The target is a STAS domain-containing protein from Gammaproteobacteria.

Target sequence: MSPSSNGLSGLGVSLIRVSDNQLAISGDMLFASATRLRSEGQKLIPGMADRISVDLSQVGRVGSVGISVLMCWLRMAQVLGKTLVFVNAPDDMLDVSRVSSLDTVIPFSS

Starting minibinder sequence: MRDPAEAFRILLREFDDPFLREIARRLARRIEAYLEDPKGYTRKALDVLELANGFAAFNLPPEYDGKVERFRRGVEEFREAVDRAQ

Here is the predicted structure of the unmutated complex.
Amino acid sequence: MSPSSNGLSGLGVSLIRVSDNQLAISGDMLFASATRLRSEGQKLIPGMADRISVDLSQVGRVGSVGISVLMCWLRMAQVLGKTLVFVNAPDDMLDVSRVSSLDTVIPFSS
Amino acid sequence: MRDPAEAFRILLREFDDPFLREIARRLARRIEAYLEDPKGYTRKALDVLELANGFAAFNLPPEYDGKVERFRRGVEEFREAVDRAQ
């Protein structure tokens, strides 16, 4: 077990604090990992900068529940007075957001 | 037949945070639109329902678990109907 692993070990997904203002997700955002992924972001965001980017370029498969995790983090950021942006989202995530009319609420950026 | 839309509409008023309520309102509108479509049992509709299910489960306190479970069952029944339509 890697000593720098977060609480997602063995779930097929990783959330890394790259810097004070950058998070990165890699792997699959599926139901099995979603609750833990939500919790890990909620542990990291309060100690981070006021403007945070979440890099999604290494995300593989995304279930609809993965988008729900992002919205939980957005709510927490809003409560803390922080700004979150999600960069390099995979096409599947953007597609589900669009059919759900959430693409203008979730701050996706290229 | 339209049970998931009614079940989510009941949940909609339980979101007291303005951010979460706006999201819930958008999801409810999309669910209703898809379920009124004569081709109704589509993968896109199921995607919206599954997103709404996860959203409710993550953001509503445990006192609403009964209503969340009612919605979840409606989503499962919809999934079965999608499977039969293929």

The structures and binding effects described here may be plausible, but all are computed predictions and none has been measured.

The first mutant has lysine in place of Arg30, on the binder's second helix. The arginine hydrogen-bonds to the backbone of the target's Val99 and lies against Ser100 and Ser101. With lysine, predicted binding holds steady, and the starting design stays. The lysine still meets both serines but loses the hydrogen bond, which suggests that another long, positively charged side chain can do without that bond.

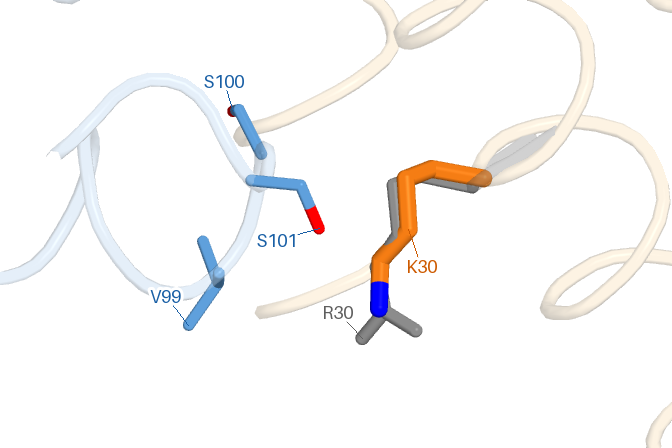
Lysine in place of Arg30 near Val99, Ser100 and Ser101, with the old side chain gray, the new one orange and the target's residues blue. Each close-up shows one of several predicted models, with close polar atoms joined by dashes; the discussion ignores those that don't recur across predictions.

Next comes histidine in place of Gly54, on the binder's third helix, where the glycine only grazes the target's Val65 and Ser68. This mutant gives a gain in predicted affinity and becomes the best design so far. The histidine reaches the target's Phe31 and Val65, although the binder's Asp47 loses a backbone hydrogen bond to Ser64 and its Leu51 loses touch with Leu102. Glycine has no side chain and tends to destabilize helices, so histidine may both fill empty space and steady the helix.

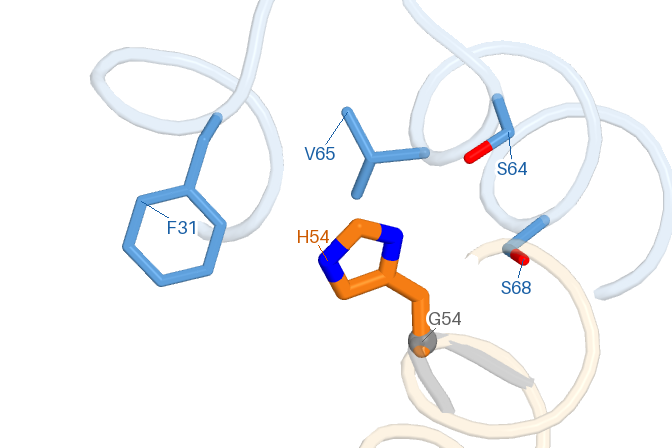
Histidine in place of Gly54, with the target's Phe31, Ser64, Val65 and Ser68.

Threonine is tried in place of the binder's Val48, which rests against the target's Val99 and Ser100. Against the best design so far, this mutant loses on predicted affinity. Threonine keeps the Ser100 contact but leaves Val99, while the binder's Leu27 gains a contact with Leu102 and its Tyr34 a hydrogen bond to the Val99 backbone. Threonine has valine's shape with a hydroxyl replacing one methyl group, and in this design the lost nonpolar contact may outweigh those gains.

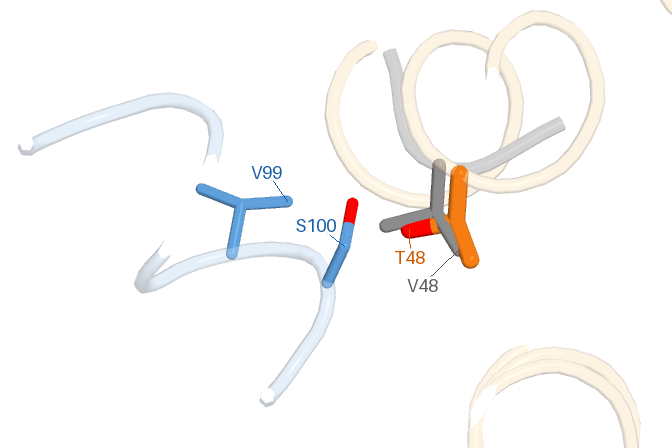
Threonine in place of Val48, with the target's Val99 and Ser100.

Two substitutions now come together on the binder's second helix: asparagine in place of Ile23 and valine in place of Leu27. Ile23 sits against the target's Met71, Leu102 and Val105, while Leu27 just brushes Ser100 and Leu102. With this pair, binding is predicted to weaken. Asn23 keeps the same neighbors and Val27 meets Leu102, but the binder's Arg26 loses its hydrogen bonds to Ser101 and Thr104. A polar amide probably suits this greasy patch poorly, though the two substitutions cannot be judged separately.

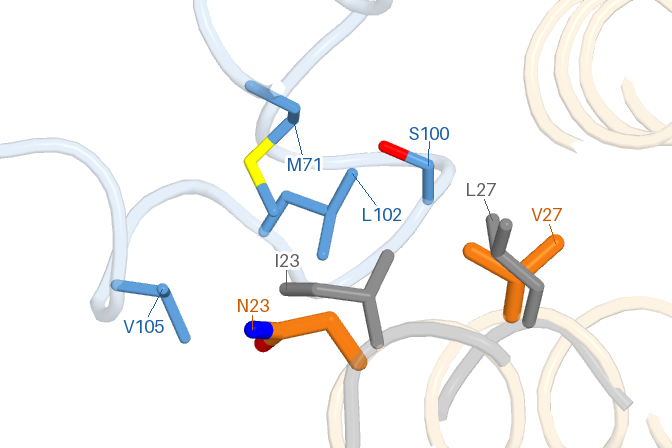
Asparagine in place of Ile23 and valine in place of Leu27, with the target's Met71, Ser100, Leu102 and Val105.

Another mutant puts arginine in place of both Tyr34 and Glu50 of the binder. These make only glancing contact with the target's Val99 and Ser64, respectively. The result is a large loss in predicted affinity. No reliable bound structure emerges, so there are no new contacts to interpret. Two long cationic side chains could crowd the interface or disturb the binder's fold, and either might be responsible.

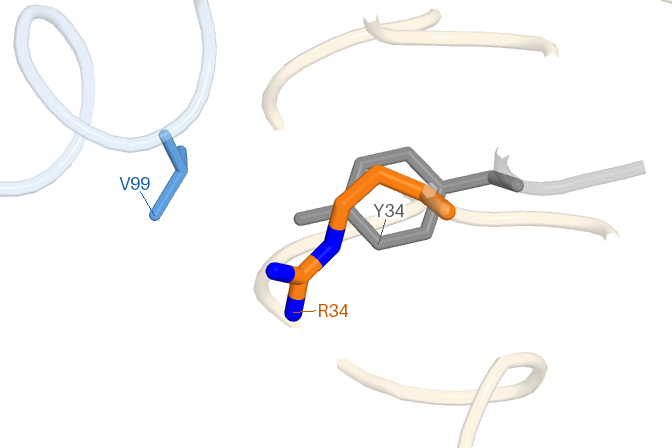
Arginine in place of Tyr34, with the target's Val99.

Tryptophan in place of the binder's Phe19 is then combined with valine in place of its Leu51. Phe19 touches the target's Leu74, Arg75, Gln78 and Val105, while Leu51 lies against Ser64, Ile67 and Ser68, with backbone hydrogen bonds to both serines. Against the best design so far, this mutant wins on predicted affinity, and both substitutions are carried forward.

Trp19 keeps the old partners and adds Met71. Val51 retains contact with Ser64 and Ile67 and the backbone bond to Ser68. The binder's Glu50 gains a hydrogen bond to Ser64, while its Arg26 slips away from Leu102. The larger ring may cover more nonpolar surface, and the smaller valine may let the third helix settle, but neither can be credited alone.

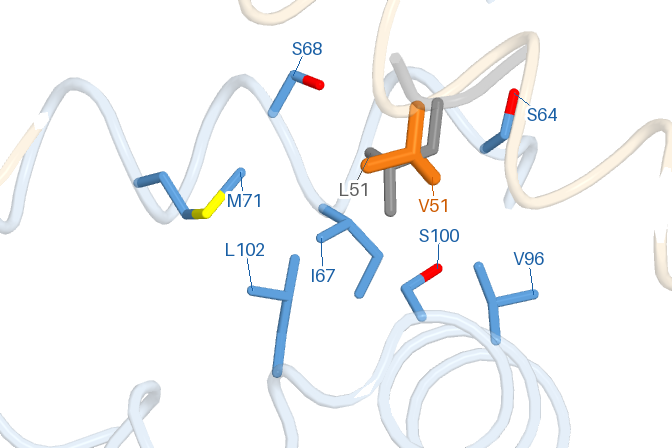
Valine in place of Leu51, with target residues including Ser64, Ile67, Ser68 and Leu102.

On the binder's first helix, arginine is put in place of Glu6, which has no lasting contact with the target. With this charge reversal, predicted binding is about the same, and the substitution is not kept. The arginine also stays clear of the target, which probably explains why its charge matters little.

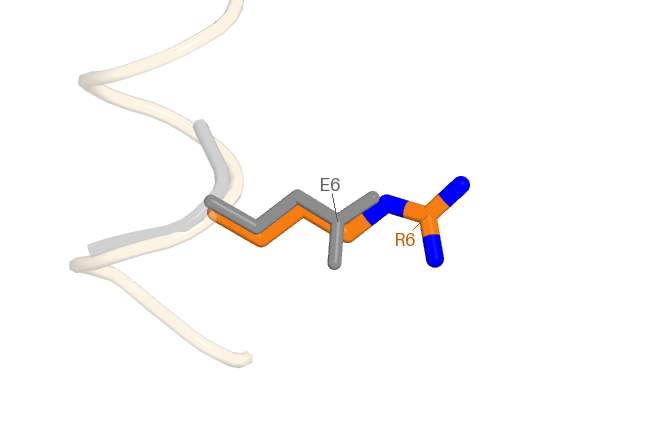
Arginine in place of Glu6, with no target residue close enough to be drawn.

The next mutant has isoleucine in place of the binder's Val51, which touches the target's Ser64 and Ile67 and bonds through its backbone to Ser68. It shows a loss in predicted affinity. Isoleucine keeps these interactions and also reaches Val96, while the binder's Tyr34 gains contact with Val99. The contacts do not explain the loss, though the extra carbon may be awkward to fit.

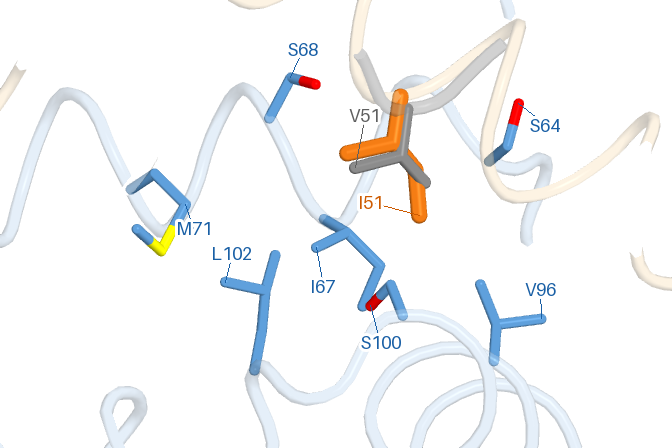
Isoleucine in place of Val51, with target residues including Ser64, Ile67, Ser68 and Val96.

Valine goes in place of Asp17, a binder loop residue that formed a salt bridge with the target's Arg75 in the starting design and now only skims it. Compared with the best design so far, this mutant is predicted to bind more weakly. Valine makes no steady contact with the target. The aspartate's negative charge may attract Arg75 even at a distance, or its side chain may help start the binder's second helix, as aspartates often do.

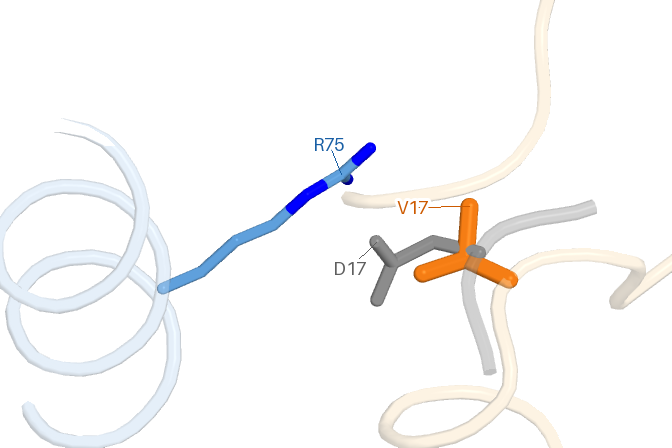
Valine in place of Asp17, with the target's Arg75.

Phenylalanine in place of the binder's Arg26 is paired with asparagine in place of its Lys44. Arg26 hydrogen-bonds to the target's Thr104 and the backbone of Ser101 and touches Val105, while Lys44 leans on Val99. With these substitutions, predicted binding weakens sharply, and the complex cannot be modelled with confidence. Phenylalanine cannot supply arginine's hydrogen bonds to this target loop, a plausible cause, but shortening residue 44 may also contribute.

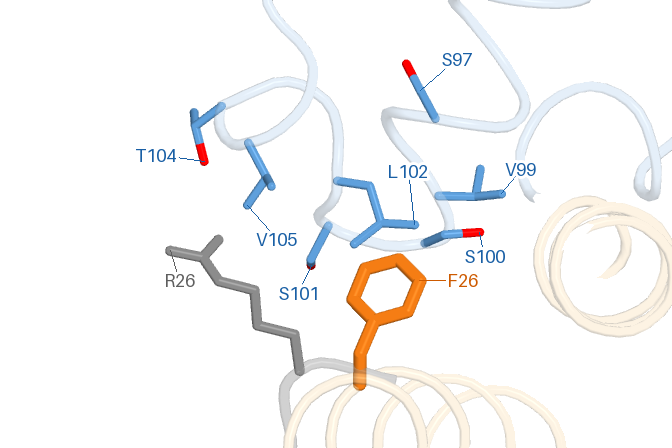
Phenylalanine in place of Arg26, laid onto the earlier design's pose, with target residues including Ser101, Thr104 and Val105.

Alanine is tried in place of Glu22, which sits on the binder's second helix without consistently touching the target. Predicted affinity is level with the best design so far, which stays unchanged. Alanine makes no steady contact either, and the only gain is a contact between the binder's Tyr34 and the target's Val99. This side chain seems to contribute little to the interface.

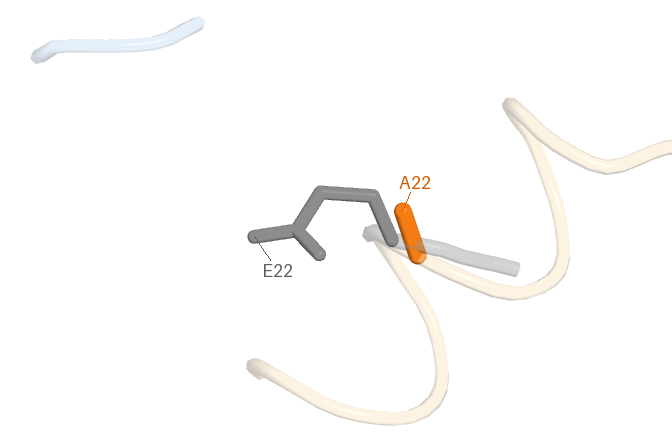
Alanine in place of Glu22, with no target residue near enough to be shown.

Tryptophan now goes in place of the binder's Arg30, which at this stage hydrogen-bonds to the target's Ser101 and the Val99 backbone and lies along Ser100 and Ser101. Against the best design so far, this mutant loses heavily on predicted affinity. Tryptophan keeps its hold on Ser101 but abandons Val99 and Ser100, although the binder's Tyr34 picks up a bond to the Val99 backbone. Since lysine was tolerated without that bond, the likelier problem is a rigid, bulky ring replacing a flexible, positively charged chain.

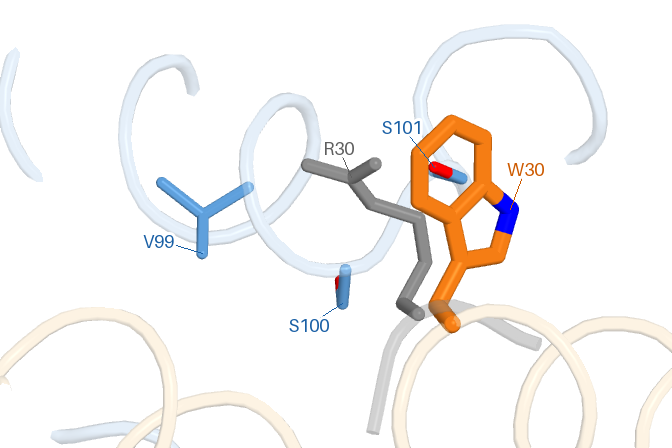
Tryptophan in place of Arg30, with the target's Val99, Ser100 and Ser101.

Glutamate in place of the binder's Leu20 comes together with isoleucine in place of its Val51. Leu20 rests on the target's Arg75, and Val51 meets Ser64, Ile67 and, through its backbone, Ser68. With both substitutions, binding is expected to weaken. Glu20 forms a salt bridge with Arg75, and Ile51 keeps valine's contacts. Isoleucine was already unfavorable alone, so the glutamate need not be harmful, but its salt bridge does not rescue the mutant.

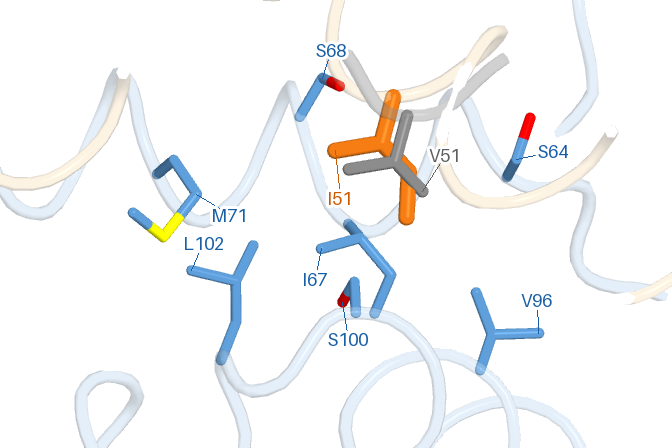
Isoleucine in place of Val51 in this double mutant, with target residues including Ser64, Ile67 and Ser68.

Threonine in place of Val48 returns, now in a binder carrying Trp19 and Val51, where Val48 touches the target's Val99. This time the mutant is at parity in predicted affinity, and valine stays. Thr48 touches Ser100 and hydrogen-bonds to the Val99 backbone. The binder's Tyr34 also engages Val99, while its Ile23 loses contact with Leu102. Threonine lacked that hydrogen bond in the earlier attempt, so finding a partner may be what offsets the cost of its polarity.

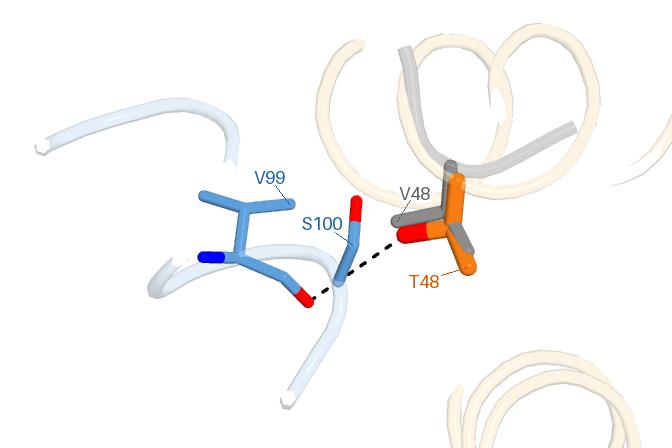
Threonine in place of Val48 in the updated binder, with the target's Val99 and Ser100.

Lysine is put in place of the binder's Val51, again at its site against the target's Ser64 and Ile67, with the backbone bond to Ser68. This mutant falls far behind the best design so far in predicted affinity, and no trustworthy binding arrangement is found. A site that disfavors even isoleucine probably has little room for lysine, whose charge would also be costly to bury near the target's Ile67, Val96 and Leu102.

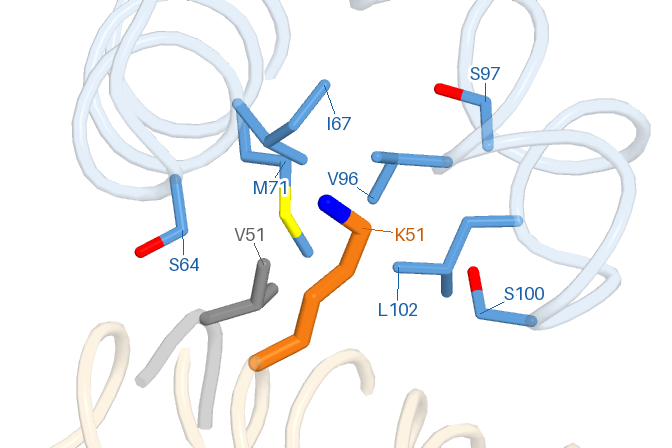
Lysine in place of Val51, with target residues including Ile67, Met71, Val96 and Leu102.

Asparagine is tried in place of Phe58, on the binder's third helix, whose ring spreads across the target's Ala34, Arg38, Val65, Ser68, Val69 and Cys72. With asparagine, predicted binding improves, and the substitution is kept. Asn58 touches only Cys72. The binder's His54 trades Phe31 for Ser68, and its Val51 loses the backbone bond to Ser68. The contacts alone do not explain the gain, though removing a bulky ring may let the helix sit more comfortably.

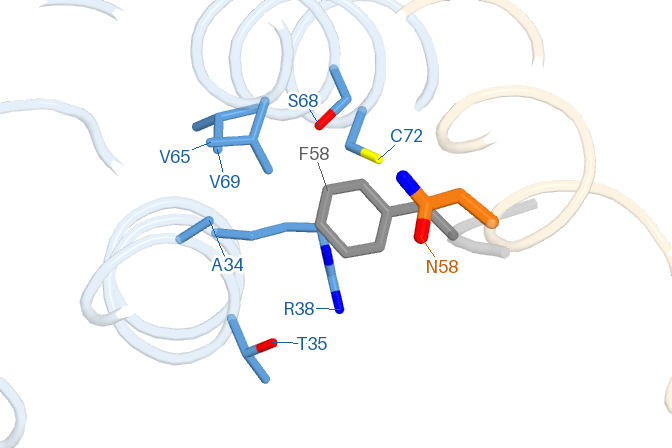
Asparagine in place of Phe58, with target residues including Ala34, Arg38, Val65, Ser68, Val69 and Cys72.

That mutant is the best design overall, carrying Trp19, Val51, His54 and Asn58. It is predicted to bind far better than the starting design, and its interface is modelled with confidence.

Final sequence: MRDPAEAFRILLREFDDPWLREIARRLARRIEAYLEDPKGYTRKALDVLEVANHFAANNLPPEYDGKVERFRRGVEEFREAVDRAQ

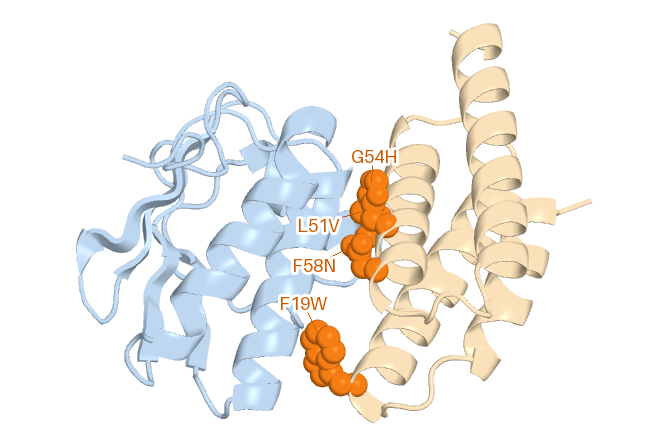
The whole final complex, with the target pale blue, the binder pale orange and the side chains that differ from the start shown as orange spheres.

For this target, the predictions favor a binder whose second helix covers the target's Met71, Leu74, Leu102 and Val105 with nonpolar side chains: a large aromatic at position 19 and an aliphatic residue at 23. They favor keeping the binder's Asp17 near the target's Arg75, and long, positively charged side chains at 26 and 30 along the target's Val99 to Thr104. The evidence for 19, 23 and 26 comes only from paired substitutions.

On the binder's third helix, they favor valine at 48 beside the target's Val99, a small nonpolar residue at 51 against Ile67, histidine at 54 over Ser64, Val65 and Ser68, and asparagine over phenylalanine at 58, beside Cys72. Binder positions 6 and 22 appear tolerant of change. The predictions argue against isoleucine or lysine at 51, tryptophan at 30 and valine at 17, and, less cleanly, against an aromatic at 26, a polar residue at 23 or arginines at both 34 and 50. Extra contacts alone do not reliably raise predicted affinity, so each side chain should be chosen for how its size and polarity suit the site.